Side-chain changes in a minibinder against a bacterial ACT domain-containing protein

The target was an ACT domain-containing protein from bacteria.

Target sequence: MLKQLSIYAENRKSTLKNITGILEAEQINILGSVTNDSAEYGIVRMVVSEPDKAAQALEKEGYLCKLTDVTGVEVADEIGNLHHLLQALSESNINVDYVYLSFNRNSGKPILIFHTDDITEVEACLTTKGFIVVQEGRF

Starting minibinder sequence: SPRAERIVRTFTRLARELVKALMKANGEDPDLPITVVGTVDDRDDIEIVARYPSGRVINTFQMPVRPPN

All structures and effects on binding were computed predictions, and none was measured.

The first mutant had tyrosine in place of Leu18, in the binder's first helix, and was predicted to bind more weakly than the starting design, which remained the baseline. Leucine had rested against the target's Val99 and Leu112. Tyrosine kept only Val99, and the binder's Leu14 lost touch with target residues Glu78 and Ile79. The larger, more polar ring probably fitted this hydrophobic patch poorly.

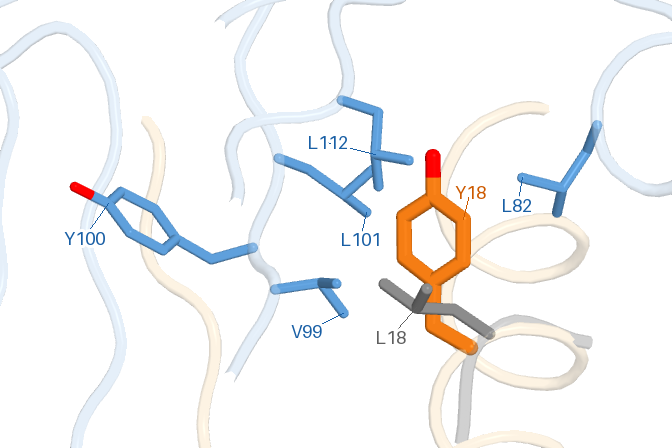
Tyrosine (orange) in place of the binder's Leu18 (gray), with target residues Leu82, Val99, Tyr100, Leu101 and Leu112 in blue. Each close-up shows one of several predicted models, with close polar atoms joined by dashes; only those that persist from model to model count as bonds in the text.

Leucine in place of Asn59, in the binder's third strand, left predicted affinity about the same and was not kept. A hydrogen bond to the target's Asn36 gave way to packing against Val34 and Asn36, while the binder's Phe11 and Leu14 shed some contact. The gains and losses may have cancelled.

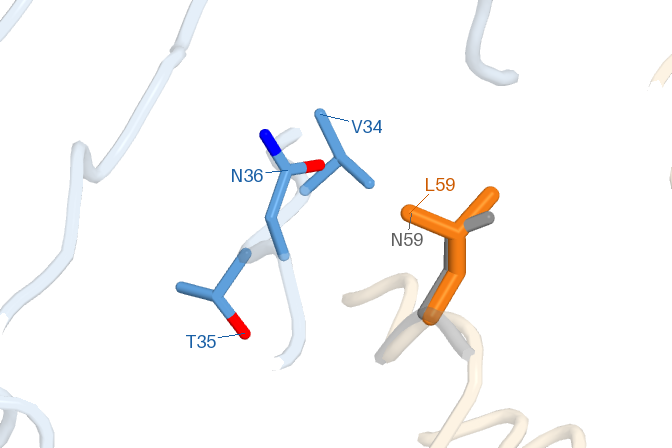
Leucine in place of Asn59, with target residues Val34, Thr35 and Asn36.

With leucine in place of Gln62, further along that strand, the modelled interaction was essentially unchanged, and the baseline stood. Both residues made a backbone hydrogen bond with the target's Ser33, and the leucine side chain added no steady packing.

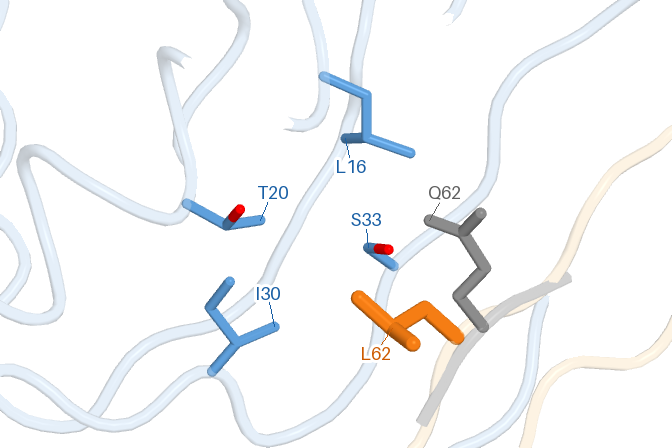
Leucine in place of Gln62, with target residues Leu16, Thr20, Ile30 and Ser33.

A double mutant carried leucine in place of Ala21 and tryptophan in place of Phe61, and the modelled interface deteriorated. On the helix, alanine had only grazed the target's Leu86, whereas leucine lay against both His83 and Leu86. On the strand, tryptophan retained phenylalanine's target partners, Val34 and Tyr100. The binder's Ile7 and Thr10 gained contacts, but its Leu14 parted from the target's Glu78 and its Asn59 lost the hydrogen bond to Asn36. The added bulk may have shifted the binder, although neither mutation could be blamed alone. Both were dropped.

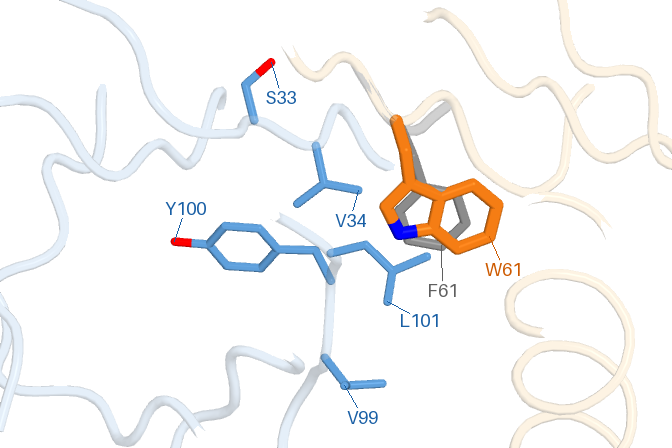
Tryptophan in place of Phe61, with target residues Ser33, Val34, Val99, Tyr100 and Leu101.

Phenylalanine in place of Arg3, at the start of the first helix, was predicted to be tolerated but brought no gain and was set aside. Arginine had only brushed the target's Phe103 and Arg105, and the new ring made similarly faint contact with Phe103.

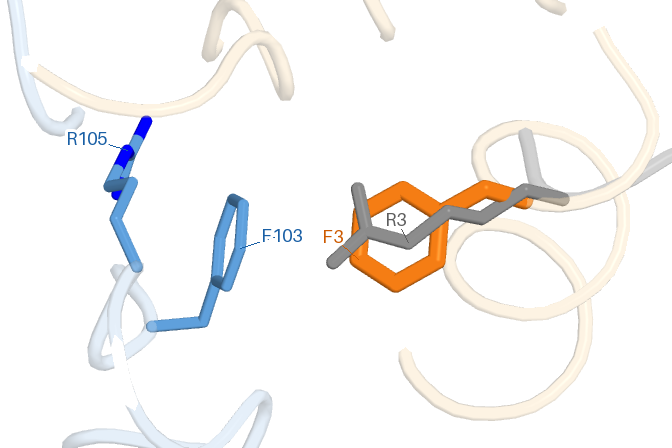
Phenylalanine in place of Arg3, with target residues Phe103 and Arg105.

Aspartate in place of Arg43, in a binder loop, made little difference to predicted affinity, so arginine stayed. The charge reversal removed a salt bridge to the target's Glu24, while the binder's Arg13 picked up contact with the target's Ile79. The bridge probably contributed little, as is common for ion pairs that compete with water.

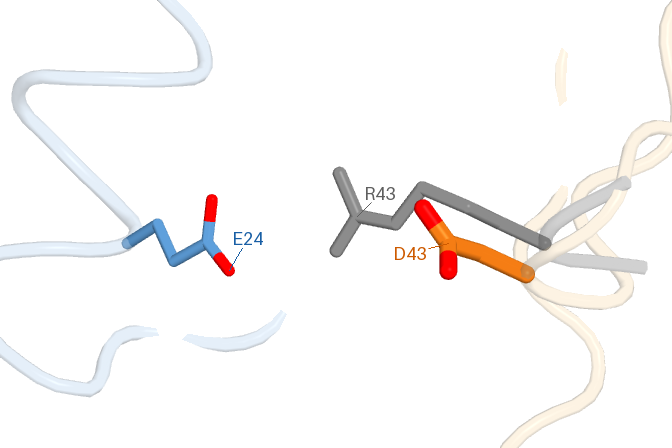
Aspartate in place of Arg43, with target residue Glu24.

Lysine in place of Phe11, in the first helix, lowered predicted affinity and was rejected. The ring had nestled against the target's Leu101, Phe103 and Pro110, which lysine merely skimmed. New contacts from the binder's Arg13, Pro64 and Pro67 did not compensate, suggesting that this nonpolar surface needed a hydrophobic partner.

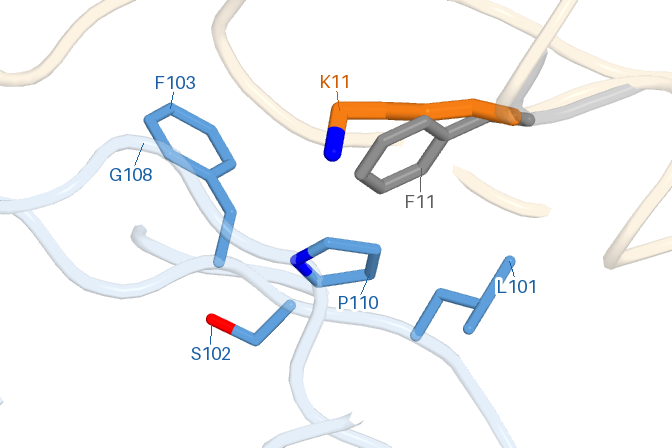
Lysine in place of Phe11, with target residues Leu101, Ser102, Phe103, Gly108 and Pro110.

The mutant with phenylalanine in place of Leu22, later in the helix, was predicted to bind about as tightly as the baseline and was not adopted. Contact moved from the target's Val99 to Asp97 and Tyr98, apparently an even exchange.

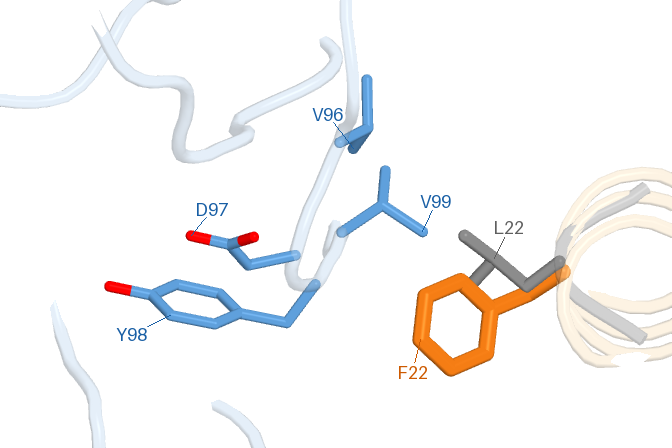
Phenylalanine in place of Leu22, with target residues Val96, Asp97, Tyr98 and Val99.

Glutamine in place of Thr60, in the third strand, was neutral in the prediction, and threonine was retained. The hydrogen bond to the target's Thr35 ran from backbone to backbone and survived, which probably explained why the side chain mattered little.

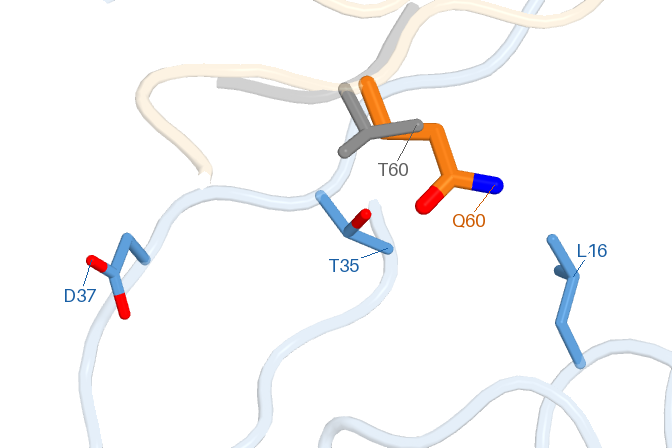
Glutamine in place of Thr60, with target residues Leu16, Thr35 and Asp37.

Methionine in place of Ala21 left the modelled interaction about as strong as before and did not enter the baseline. The longer side chain reached from the helix to settle against the target's Leu86, but fuller contact there brought no evident benefit.

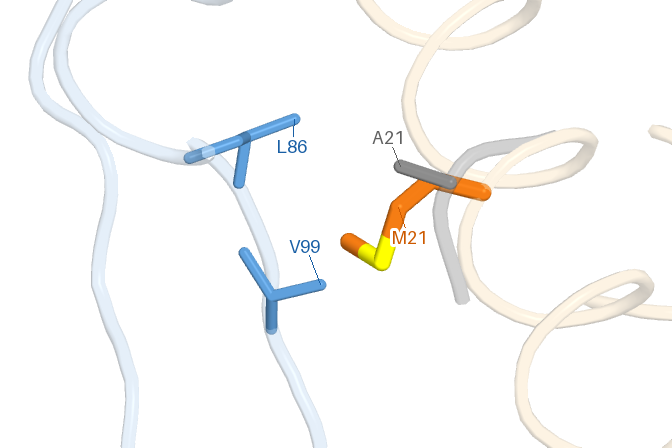
Methionine in place of Ala21, with target residues Leu86 and Val99.

With phenylalanine in place of Gln62, the binder was predicted to bind more tightly, and this mutant became the baseline. The backbone hydrogen bond to the target's Ser33 persisted, and the ring now lay against Leu16, Thr20, Ile30 and Ser33. Leucine had gained nothing here, so hydrophobicity alone seemed insufficient. The reach and broad face of the ring probably let it cover this largely nonpolar patch.

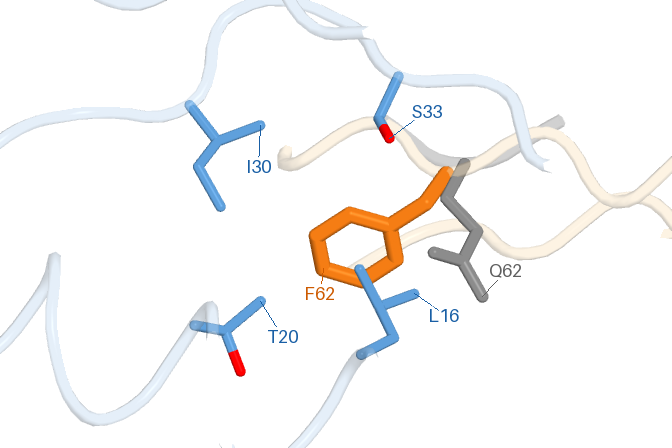
Phenylalanine in place of Gln62, with target residues Leu16, Thr20, Ile30 and Ser33.

Valine in place of Leu22 gave much the same predicted affinity as the new baseline and was not kept. The shorter side chain scarcely reached the target's Val99, on which leucine had rested. With both larger and smaller residues tolerated, this contact appeared dispensable.

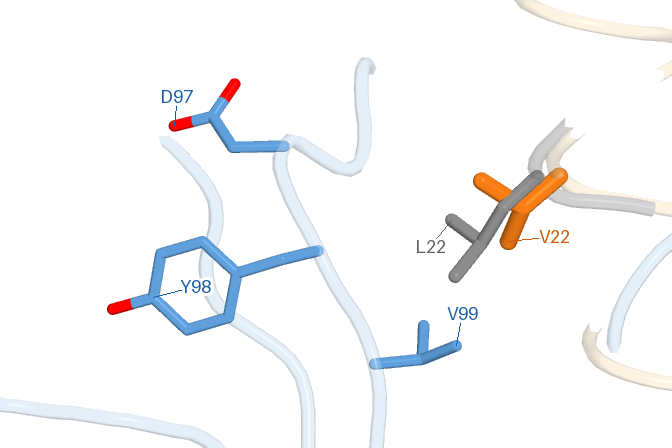
Valine in place of Leu22, with target residues Asp97, Tyr98 and Val99.

Glutamine in place of Pro64, at the end of the third strand, strengthened the modelled interaction and was carried forward. Like proline, glutamine touched the target's Ile30 and made a backbone hydrogen bond to Arg105, but it also bonded to the backbone of Ile30 through its own backbone and side chain. Proline lacks an amide hydrogen, so replacing it probably let the strand pairing extend. Elsewhere, the binder's Glu17 and Pro68 gained contact with the target's Ile79 and Asn29, respectively, while its Phe62 stopped packing against Ser33.

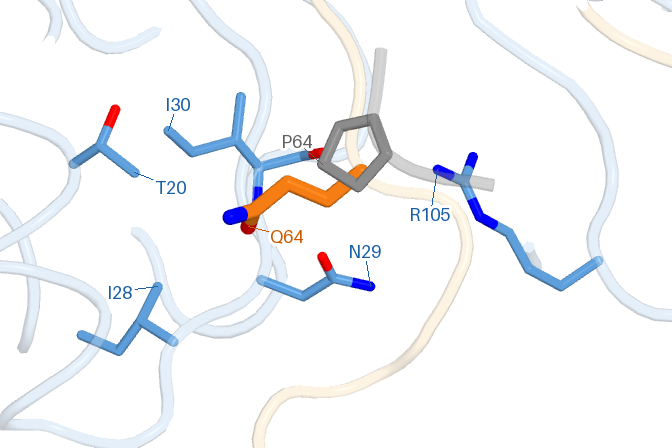
Glutamine in place of Pro64, with target residues Thr20, Ile28, Asn29, Ile30 and Arg105.

Glutamate in place of Lys24, in the first helix, had no clear effect on predicted binding, and the baseline stood. Neither residue engaged the target consistently, which probably made the charge unimportant. The binder's Leu18 lost contact with the target's Leu112 at no apparent cost.

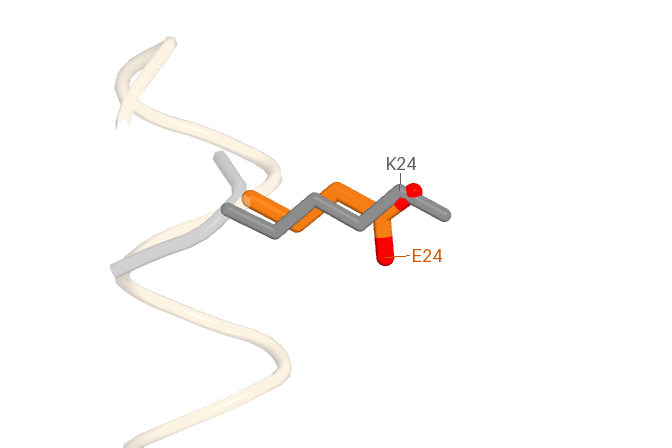
Glutamate in place of Lys24, with no target residue near enough to be drawn.

Glutamine in place of Thr60, combined with tyrosine in place of Val65, left predicted affinity level with the baseline, and neither was adopted. The backbone bond to the target's Thr35 again survived. In the loop after the strand, tyrosine leaned on the target's Phe103, which valine had only grazed. The binder's Leu18 and Pro68, however, lost their respective target contacts with Leu112 and Asn29, perhaps offsetting that gain.

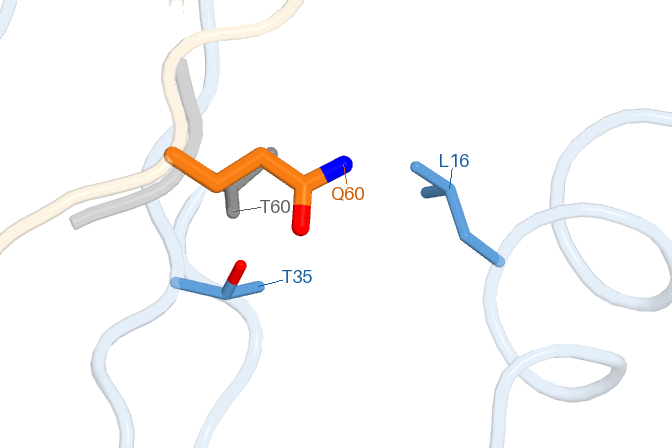
Glutamine in place of Thr60, with target residues Leu16 and Thr35.

Histidine in place of Leu14, midway along the helix, was predicted to be tolerated without advantage, so leucine stayed. Histidine kept contact with the target's Pro110, exchanged Ile79 for Leu82 and formed a hydrogen bond to Asp77. The binder's Leu18 also reached the target's Tyr100, but its Phe11 drew away from Leu101 and Ser102, and its Pro68 from Asn29. The new contacts may simply have repaid the lost packing.

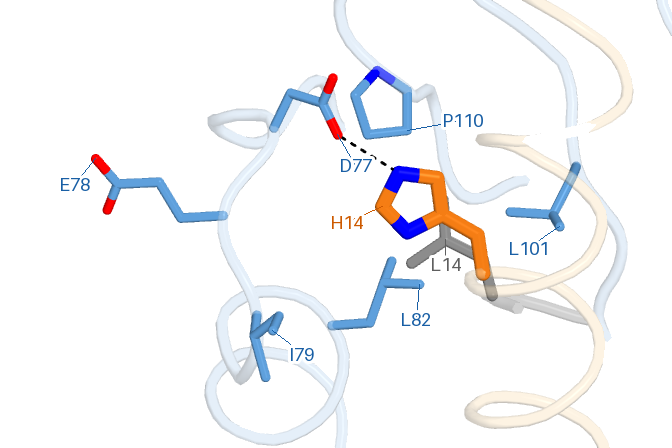
Histidine in place of Leu14, with target residues Asp77, Glu78, Ile79, Leu82, Leu101 and Pro110.

Methionine in place of Phe11 was paired with glutamate in place of Asn59. The modelled interface improved, and both mutations joined the baseline. Methionine, flexible like lysine but nonpolar, preserved packing with the target's Leu101, Ser102 and Pro110, though not Phe103. Glutamate stayed against the target's Val34 but lacked asparagine's hydrogen bond to Asn36. The binder's Arg3 gained a hydrogen bond to the target backbone at Arg105, while its Pro68 left Asn29. These contacts did not readily explain the gain, and neither mutation was tested alone.

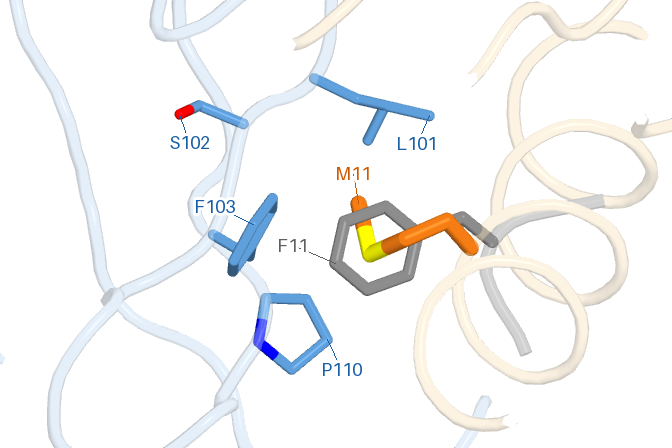
Methionine in place of Phe11, with target residues Leu101, Ser102, Phe103 and Pro110.

Isoleucine in place of Leu18 hardly altered predicted affinity and was not retained. It held on to the target's Val99 and Leu101 and traded Leu112 for Leu82. The binder's Met11 and Glu59 gained packing, while its Pro67 and Pro68 lost contacts. Unlike tyrosine, an aliphatic residue of leucine's size seemed to fit the site.

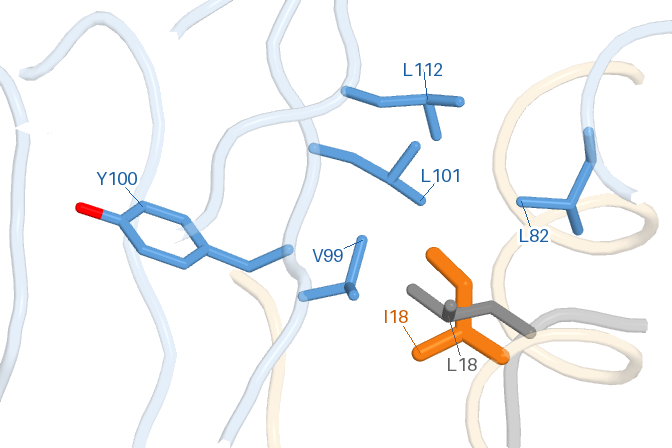
Isoleucine in place of Leu18, with target residues Leu82, Val99, Tyr100, Leu101 and Leu112.

The best design overall carried methionine in place of Phe11, glutamate in place of Asn59, phenylalanine in place of Gln62 and glutamine in place of Pro64. Its modelled interface was far better than that of the starting design and was predicted with confidence.

Final minibinder sequence: SPRAERIVRTMTRLARELVKALMKANGEDPDLPITVVGTVDDRDDIEIVARYPSGRVIETFFMQVRPPN

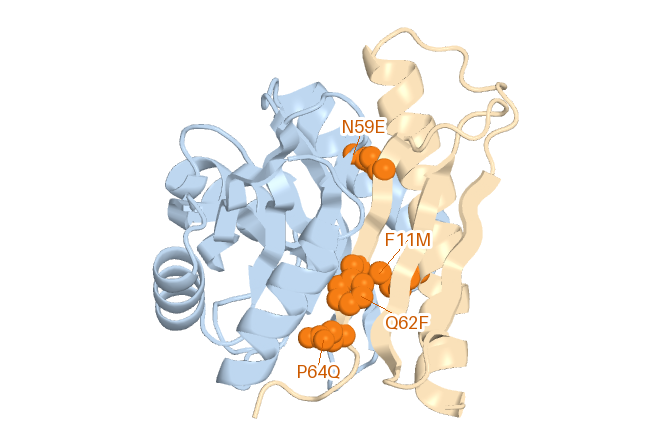
The final complex, with the target in pale blue, the binder in pale orange and the side chains that differ from the start as orange spheres.

The predictions favored a binder that paired a strand with the target's backbone and laid a helix over its hydrophobic surface. Binder positions 60, 62 and 64 made the backbone bonds to the target's Thr35, Ser33 and Ile30, while the binder's Phe61 and Met63 covered the target's Val34, Tyr100, Leu101 and Phe103. Position 62 did best with an aromatic ring against the target's Leu16 and Ile30, and position 64 with glutamine, which could donate hydrogen bonds that proline could not. On the helix, the predictions favored a nonpolar residue at position 11, facing the target's Leu101 and Pro110, with methionine doing best when accompanied by glutamate at binder position 59. Position 18 suited leucine or isoleucine against the target's Val99.

The predictions argued against lysine at binder position 11, tyrosine at 18, proline at 64, and leucine at 21 combined with tryptophan at 61. They were largely indifferent to the single mutations tried at positions 3, 14, 21, 22, 24, 43 and 60, even where these added a contact.